# An antibody Fv against a Fur family regulator

The target is a Fur family transcriptional regulator from Caulobacteraceae, possibly just one domain of it: MHAADCQHEDGAHPGLKGHDLRHALGAAEHHCVGIQQRLTPPRRRVLELLLQGDGPLKAYDLIAAYGEGGEPAKPPTVYRALEFLERLGFAHRIESLNAYVPCRLAGPALGGPTLRGPTLRKWAHAAAFLICDCCGAAEEFEPDFAPGRAAAAARGYAVSSVTLEARGLCPACQAG

The starting Fv, with each chain numbered sequentially (H: marks heavy residues, L: light, and target residues have no prefix): VH: EVQLVESGGGLVKPGGSLKLSCTASGFTGNSSRESWVRQTPEKRLEWVAFILQSEIIIYYPDTVKGRFTISRDNAENTLYLQMSSLKSEDTAIYYCARGPHLIAYYWGLGTTLTVSS VL: DIQMTQSPSSLSASLGGRVTITCKASQDVGNDLAWYQHKPGKGPRLLIHYASRLRPGIPSRFSGSGSGRDYSFSISNLEPEDVATYYCLQDHGPASFGAGTKLELK

Modelled complex:
């Protein structure tokens, strides 16, 4: 068995482009208006890059790609946009990778498989990821967070955020 | 079973040009990052170019910007480094490297470029 | 750009022994820190990523730790195949490597 080194890479989902990209951005903008927020040009551009990406992106990737003429952003512009996108649930930071993905569970408008809406849990931002240590694949999923919330509440904590990152081998890397 | 094989190294005079190739085989998935890394005669490692498979991001350090161009041929599963205006300090072993989105997990054996009069 | 200061530049140790190598970053790199092994005539080999995560197949006698700006890499129960040069790498910003540590056996 050759599990010692991963023999393939499967860490990407196809990015959005064309009509699908425009639709997702339009839906995000429409949602922002509905909650009295603005998808300002910097916020829109960073979300656009995340949606076009074929895997998690680092902040410096977004900085480098920001200008459509090739001019990089000033770093605070990107970090402020990421903060906004995370707060509204349009993007997630994968802690163990220090990288960002667009929310795939935000529903069809953002390219997700199920409609979830951008509303966050009323007491915590919660996101969960499966990460393959062999090929680096990262997949968002939604586990039952209720037991953890109950345990924290029983200890008197006011939880402000919850993160779950499960690491291991994806099915492709287990197969061979 | 996965392999990265560099080729195209050689001896070039200052001011010359050379194109390196890296052919990947045995990979079945997508990779978000491919790069060229060089080892100088002083045994220092330097990242000299990287590219996302979607090509929305291409990066060069200032030392090679404007002189080196990274590109891909997806049909041939081949990564290229076109180098021009070569200088003696470009003398190094050049590795291609490939990995999931963050860190290079796979490396070739390298191809040597020597730039001298 | 982020500079990595790696220490020591070389070291010598006995079979079965333990060694520790350090890297200090010029700024906080948020555990975006990897360790590579490099032998002449071969490509670098990724051992550890995200400061402490062993790549599948790497023996547990290799370990990494640290946070912020300060990172350590250790090898226990040294074996002859561990003779190599070791490099840290950060990719919090545009990638950069430490200067390397050459490990020899006594």
């Amino acid at each position: 068995m050759h599990a010692a080194d991963c023999q393939h890479e499967d860490g990407a989902h196809p990015g959005l482009k064309g009509h699908d990209l425009r639709h997702a951005l339009g839906a995000a903008e429409h949602h922002c208006v509905g909650i009295q927020q603005r998808l300002t040009p910097p916020r829109r551009r960073v979300l656009e890059l995340l949606l076009q990406g074929d895997g998690p992106l680092k902040a410096y990737d977004l900085i480098a790609a920001y200008g459509e003429g090739g001019e990089p952003a000033k770093p605070p512009t990107v970090y402020r946009a990421l903060e906004f996108l995370e707060r509204l649930g349009f993007a997630h930071r994968i802690e163990s990778l220090n990288a960002y993905v667009p929310c795939r569970l935000a529903g069809p408008a953002l390219g997700g498989p199920t409609l979830r809406g951008p509303t966050l849990r009323k007491w915590a931002h919660a996101a969960a990821f499966l990460i393959c240590d062999c090929c680096g694949a990262a997949e968002e999923f939604e586990p039952d967070f209720a037991p953890g919330r109950a345990a924290a509440a029983a200890r008197g904590y006011a939880v402000s955020s919850v993160t779950l990152e499960a690491r291991g081998l994806c099915p492709a890397c287990q197969a061979g | 079973e996965v392999q990265l094989v560099e080729s195209g190294g050689g001896l070039v005079k200052p001011g010359g040009s050379l194109k390196l190739s890296c052919t990947a085989s045995g990979f079945t998935g997508n990779s978000s990052r491919e790069s060229w890394v060089r080892q100088t005669p002083e045994k220092r490692l330097e990242w000299v170019a990287f590219i996302l498979q979607s090509e929305i991001i291409i990066y060069y350090p200032d030392t090679v910007k404007g002189r080196f161009t990274i590109s891909r041929d997806n049909a041939e599963n081949t990564l290229y480094l076109q180098m021009s205006s070569l200088k003696s300090e470009d003398t190094a072993i050049y590795y291609c490297a490939r990995g999931p989105h963050l860190i290079a997990y796979y490396w070739g054996l390298g191809t040597t470029l020597t730039v001298s009069s | 750009d982020i500079q990595m200061t790696q220490s020591p530049s070389s070291l010598s140790a006995s079979l079965g022994g333990r060694v520790t190598i350090t890297c200090k970053a010029s700024q906080d790199v948020g555990n975006d820190l990897a360790w590579y092994q490099h032998k002449p005539g071969k490509g670098p080999r990724l051992l550890i990523h995200y400061a402490s995560r062993l790549r599948p197949g790497i023996p547990s006698r290799f370990s990494g730790s640290g946070s912020g700006r300060d990172y350590s890499f250790s090898i226990s129960n040294l074996e002859p195949e561990d003779v190599a040069t070791y490099y840290c790498l950060q990719d919090h910003g545009p990638a950069s490597f430490g200067a390397g540590t050459k490990l020899e056996l006594k």

Nothing here is measured in a lab: every structure is computed, and every effect is judged by how a predicted interface scores.

## The heavy loops and CDR-L3

We begin with H:G99T and L:G93R. The backbone of H:G99, in CDR-H3, hydrogen-bonds to target E9, while L:G93, in CDR-L3, only grazes Y60. The pair is predicted to be neutral, so the starting design remains our baseline. The threonine keeps no steady contact, and the arginine still only grazes Y60. H:P100 comes off C135 and G136 as H:I103 settles against L97 and G136, so gains may offset losses.

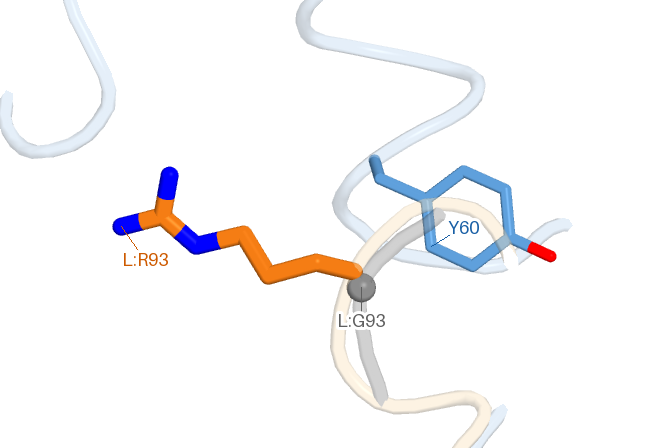
L:G93R beside target Y60, with the old side chain in gray, the new one in orange and target residues in blue. Here and below, any dashes link polar atoms that lie close in one sampled model; the text counts only contacts that most of the models share.

Now take H:N30G and H:Q53G, in CDR-H1 and CDR-H2, where the old residues brush D10 and D54 respectively. Computed binding hardly moves, and the baseline stays. H:G30 loses touch, H:G53 remains near D54, and H:P100 picks up D10. Apparently neither side chain was contributing much.

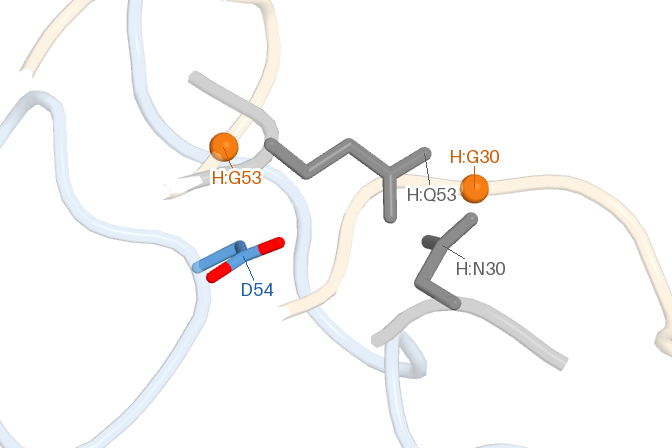
H:N30G and H:Q53G near target D54, with the old binder laid onto the new pose.

H:N30S and L:G93S revisit two light contacts, with D10 and Y60. This variant is predicted to be tolerated, without displacing the baseline. The serines only skim A12 and Y60. Hydrogen bonds appear elsewhere, including one from L:D91 to Y60, but extra bonds in a model need not add up to an advantage.

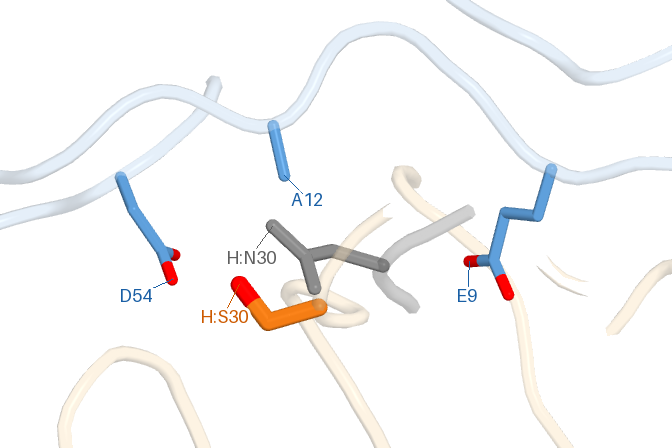
H:N30S near target E9, A12 and D54.

Next come H:H101F and H:L102S, in CDR-H3. The histidine rests against P56, L97 and G136 and hydrogen-bonds to the G136 backbone; the leucine lies against K58 and L97. The variant is superior by the score, and both edits enter the baseline. H:F101 now sits against P56, K58 and A99, and H:S102 hydrogen-bonds to Y60. A phenyl ring plausibly suits the nonpolar surface of proline, alanine and the lysine stem, with a small neighbor leaving it room. We cannot divide the credit between them.

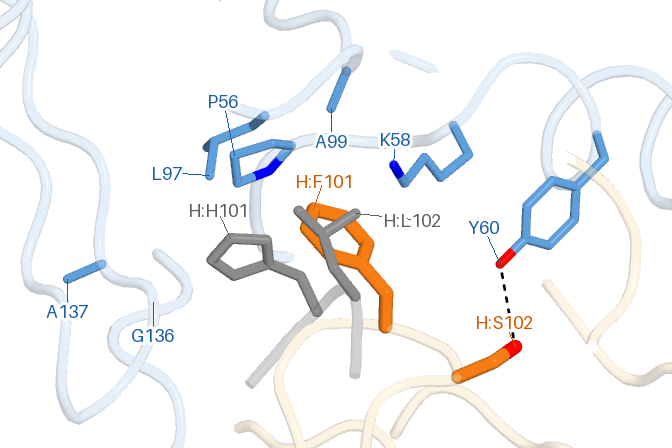
H:H101F and H:L102S among target P56, K58, Y60, L97, A99 and G136.

Consider H:T28S with L:D91N. The threonine, in CDR-H1, hydrogen-bonds to target H8, and the aspartate, in CDR-L3, lies at the fringe of K58 and Y60. Computed binding goes down, so we keep neither. The bond to H8 disappears, H:F101 leaves K58 and A99, and H:S102 loses Y60. Removing a negative charge near K58 may unsettle this patch, though the threonine edit could equally be responsible.

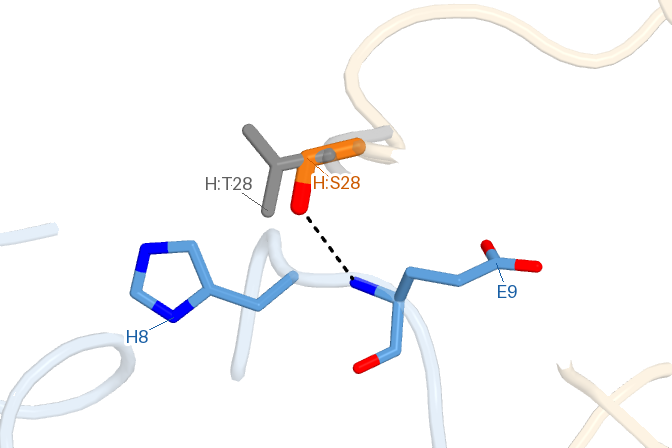
H:T28S beside target H8 and E9.

## Around the acidic residues and the cysteine loop

In CDR-H1, we make H:S31N and H:R33G. The serine lightly touches E9, D10 and D54; the arginine forms a salt bridge with D61 and a hydrogen bond to the P56 backbone. The combination is predicted to be damaging and is set aside. Glycine replaces neither interaction, the asparagine only skims D54 through P56, and contacts with Q7 and E9 are lost too. The missing arginine is a natural suspect, but it does not change alone.

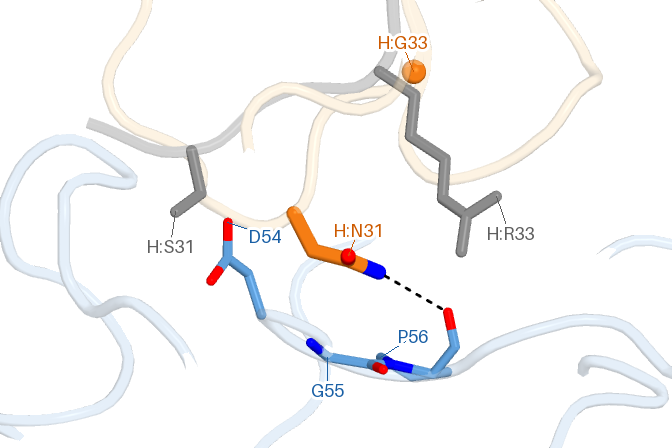
H:S31N and H:R33G near target D54, G55 and P56, with the old binder laid onto the new pose.

H:Y105W enlarges a CDR-H3 ring that lies against C134 and C135, and it comes with L:G93D at the edge of Y60. The predicted effect is neutral, leaving the baseline unchanged. Tryptophan covers D133 and C134 and hydrogen-bonds to the D133 backbone, so this loop seems to accept either aromatic. L:93 has now taken a positive, a neutral and a negative side chain, each making only marginal contact.

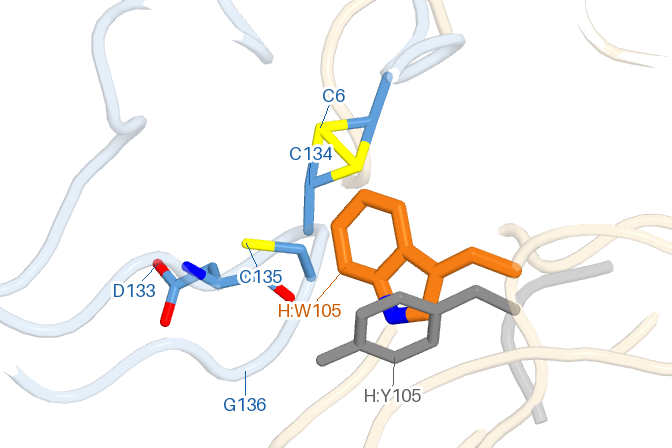
H:Y105W against target D133, C134 and C135.

We return to CDR-H1 with H:S31G and H:R33A, replacing the serine near E9, D10 and D54 and the arginine that holds D61 and P56. This variant is inferior by the score and goes no further. Alanine makes no lasting contact, glycine just brushes D54, and H:Y106 loses its packing against C6. Both arginine removals fit a role for its salt bridge, although both also alter H:S31.

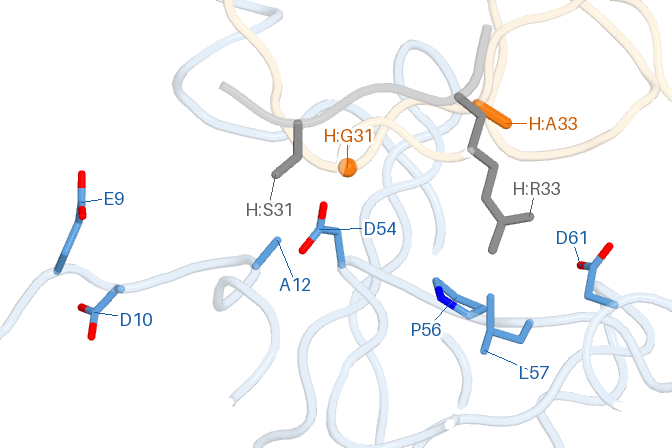
H:S31G and H:R33A near target E9, D10, D54, P56 and D61.

Now H:S31N is paired with L:P56R. The serine has those same faint acidic contacts, and the proline, in CDR-L2, rests on C6. The pair is predicted to be deleterious, so the baseline holds. L:R56 gives up that packing for glancing contacts with A4, L169 and C173, and H:N31 finds nothing firm. Losing the compact proline may matter. But all three variants replacing H:S31 fall behind, so the serine itself may matter too, for reasons its contacts do not reveal.

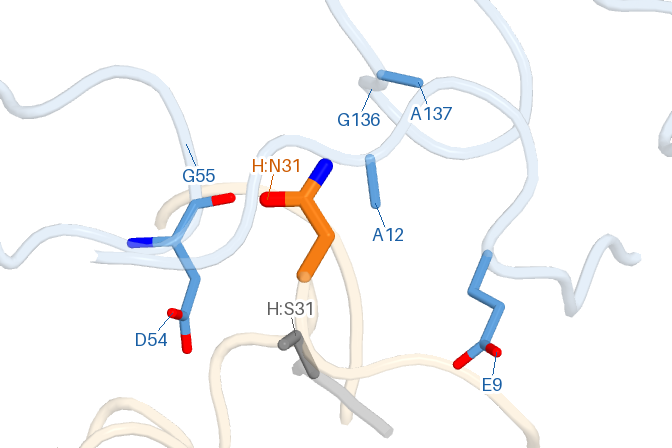
H:S31N near target D54, G55, G136 and A137.

One position along, H:S32R is combined with H:L52N in CDR-H2. The serine only just reaches E9 and D10, and the leucine D54 and L57. Computed binding goes up, and we carry both edits forward. H:R32 extends along D10 and A12 and hydrogen-bonds to the G136 backbone, while H:N52 stays loosely beside D54. L:R55 also engages D133 and C134. A long, positive side chain probably suits this acidic neighborhood, and asparagine may be more comfortable than leucine beside D54, though neither is tested alone.

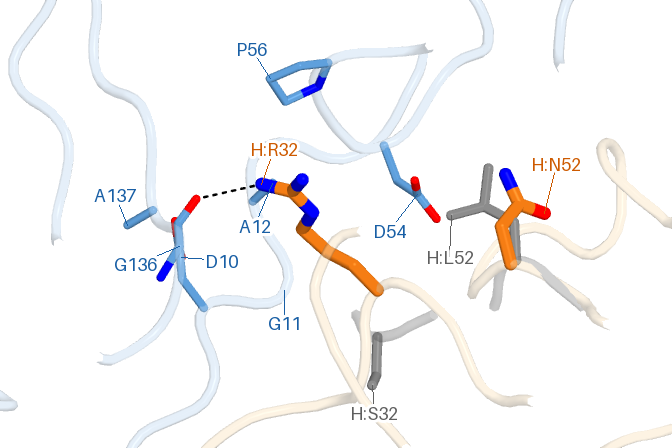
H:S32R and H:L52N among target D10, A12, D54 and G136.

## CDR-H2 and its neighbors

Here the edits are H:I57E and H:P100L. The isoleucine, in CDR-H2, sits against L57 and D61; the proline, in CDR-H3, grazes C135 and G136. The variant is predicted to be severely damaging and is dropped. Although leucine gains packing on L97 and G136, the pose shifts and contacts with Q7 and E9 go, including the H:R98 salt bridge. Glutamate may be repelled by D61, and removing proline may reshape CDR-H3.

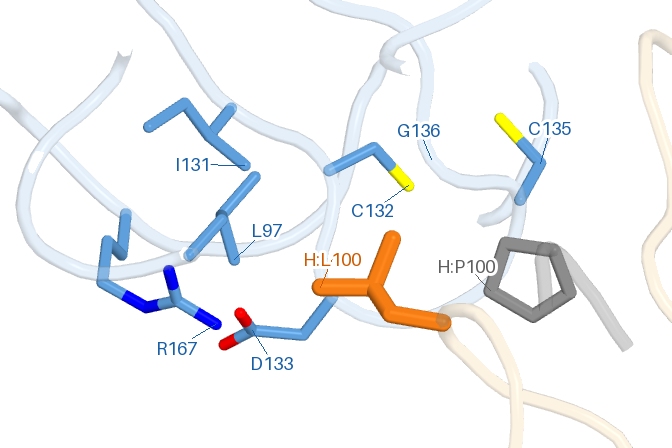
H:P100L near target L97, C135 and G136.

H:N52K and H:S102R add two positive charges. In this baseline, the asparagine brushes D54 and the serine has no stable contact. Computed binding goes down sharply, and neither edit survives. The lysine reaches L57, the arginine lies near the like-charged K58, and the Fv moves, losing the H:R33 bridge to D61 and two backbone bonds to D54. Crowding or repulsion could explain it; nearby acidic residues evidently do not make every added positive charge useful.

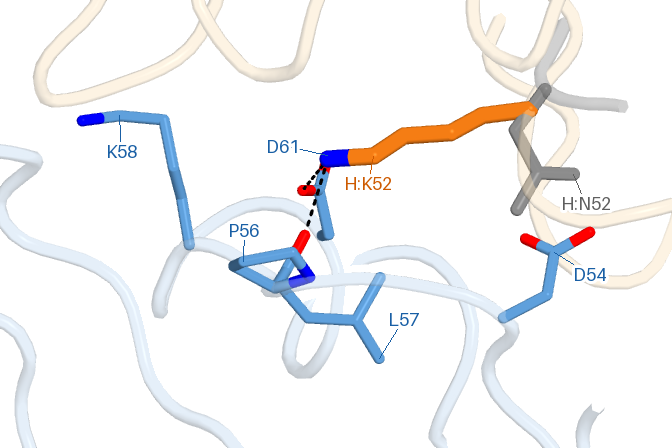
H:N52K near target D54, L57 and D61.

Next, two rings become aliphatic: H:F27I, in CDR-H1, where phenylalanine leans on E9, and H:F50L, in CDR-H2, where it skims D61. The swaps are predicted to be tolerated, and the baseline stands. Isoleucine keeps the E9 contact, while leucine has no steady partner. Neither position seems to require a ring in this design.

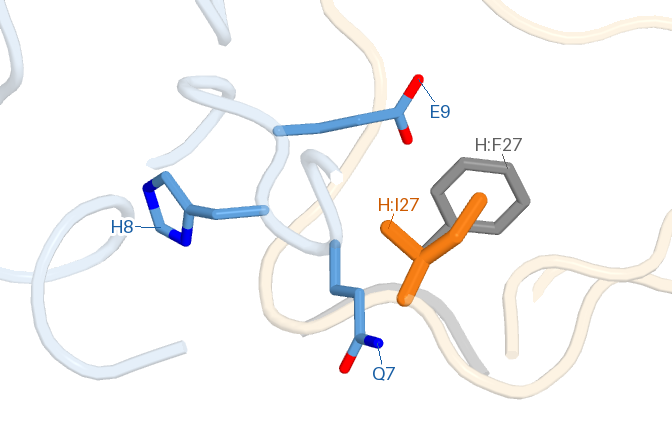
H:F27I beside target Q7, H8 and E9.

With H:F50Y and H:S102K, we again replace the ring near D61 and the serine that lacks a steady contact. The score finds this variant neither superior nor inferior, so it is not adopted. Tyrosine still only skims D61. Lysine takes over the salt bridge to D61, H:R33 turns toward D54, and H:R98 loses its bridge to E9. This looks like an even exchange of partners, and it shows that H:102 can accommodate a positive charge.

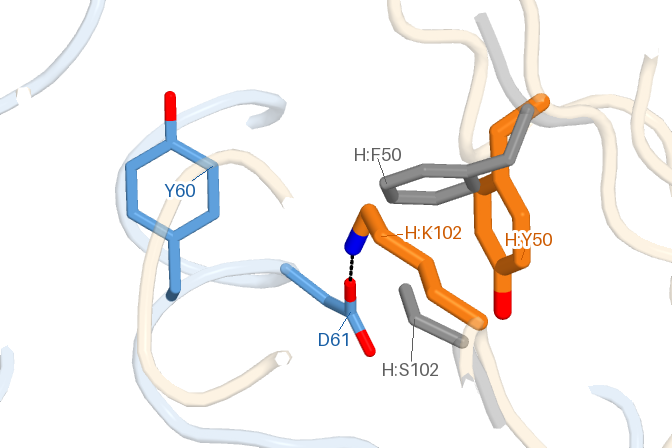
H:F50Y and H:S102K near target Y60 and D61.

## Around Y60 and the edges of the site

In CDR-L3, we try L:H92N and L:A95P. The histidine is in slight contact with Y60, and the alanine has no consistent contact. The pair is predicted to be advantageous and joins the baseline. Proline now lies against Y60, as does L:D91, and H:R33 hydrogen-bonds to it. The asparagine only brushes Y60 and N98, and some CDR-L1 contacts with N98 are lost. Proline rings often fit well against aromatics and also stiffen loops, a plausible explanation, though the asparagine may contribute.

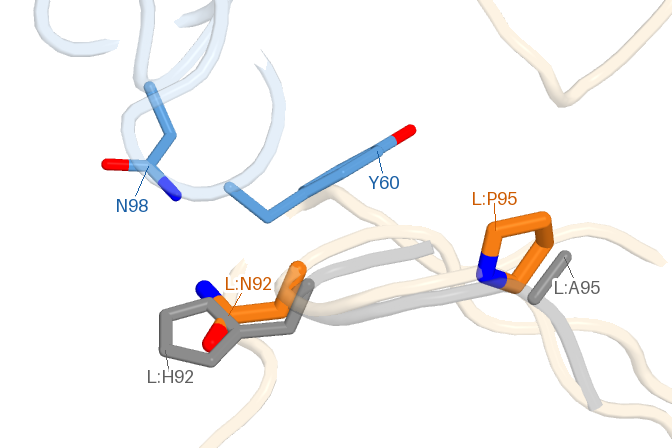
L:H92N and L:A95P beside target Y60 and N98.

We turn to H:F50W and H:R98F. The phenylalanine now rests on Y60, and the CDR-H3 arginine both lies along E9 and forms a salt bridge with it. By the score the variant is inferior, and we leave it behind. Tryptophan keeps Y60, but H:F98 finds no steady partner, the pose shifts, and H:F27 and H:Y106 lose contacts with E9 and C6. The arginine may help secure this N-terminal stretch. Still, its bridge has vanished before without a net cost, and the bulkier tryptophan could also displace the Fv.

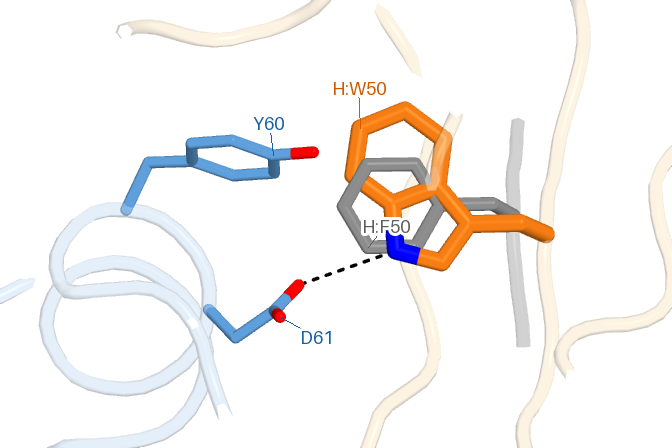
H:F50W near target Y60 and D61.

H:F27I now comes with H:I56F, in CDR-H2; the old residues lie against E9 and Q52 respectively. The outcome is predicted to be neutral, and the baseline is retained. H:I27 again holds E9, and H:F56 spreads over L49, Q52 and G53. Meanwhile H:I57 loses L57, and light-chain salt bridges to D133 and K58 disappear, perhaps canceling the wider contact.

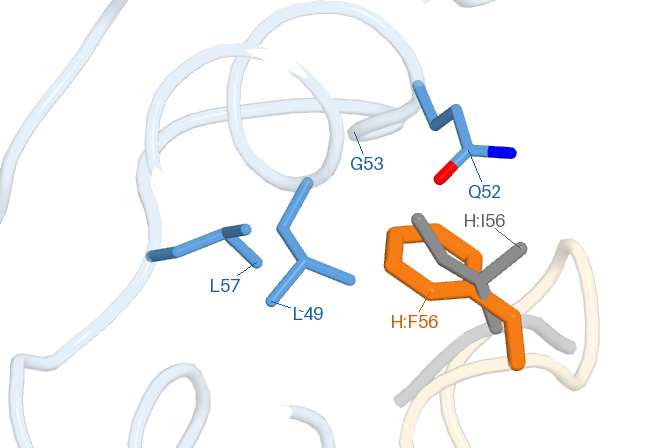
H:I56F among target L49, Q52, G53 and L57.

## The whole interface

The best design carries H:S32R, H:L52N, H:H101F, H:L102S, L:H92N and L:A95P. It is far superior to the start by the score, and its interface is predicted with confidence: VH: EVQLVESGGGLVKPGGSLKLSCTASGFTGNSRRESWVRQTPEKRLEWVAFINQSEIIIYYPDTVKGRFTISRDNAENTLYLQMSSLKSEDTAIYYCARGPFSIAYYWGLGTTLTVSS VL: DIQMTQSPSSLSASLGGRVTITCKASQDVGNDLAWYQHKPGKGPRLLIHYASRLRPGIPSRFSGSGSGRDYSFSISNLEPEDVATYYCLQDNGPPSFGAGTKLELK

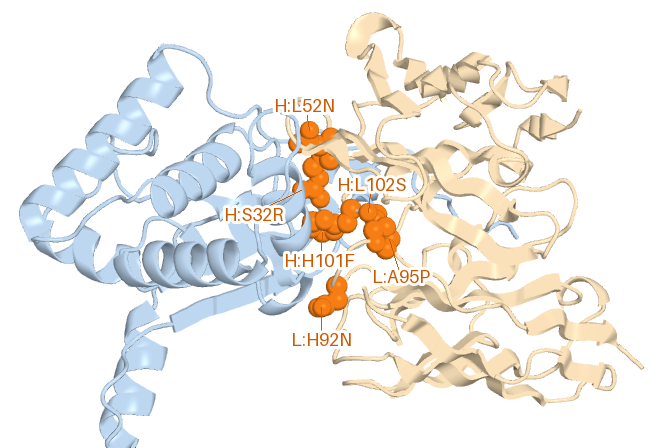
The final complex, with the target in pale blue, the binder in pale orange and side chains that differ from the start as orange spheres.

So what does this target want? Since the edits come in pairs, the lessons for single residues are inferences. The predictions favor an aromatic at H:101 against P56, K58 and A99, with a small polar neighbor at H:102. They favor surrounding Y60 with the rings of H:F50, L:P94 and L:P95, plus hydrogen bonds from H:R33 and H:S102.

They also favor well-placed charges: arginines at H:33 for D61, H:98 for E9 and H:32 for the G136 backbone, and aspartates at L:32 and L:91 for K58. CDR-H2 meets D54 through backbone bonds and a modest polar residue at H:52, while hydrophobic H:I57 covers L57. Around C134, the modelled interface uses an aromatic at H:105, together with L:R55 and L:P56.

The predictions leave latitude at H:27, H:30 and L:93. They argue against stripping the arginines at H:33 or H:98, replacing H:S31 or L:P56, and neutralizing L:D91. Most strongly, they disfavor an acid at H:57 combined with loss of H:P100, and long positive side chains at H:52 and H:102 together.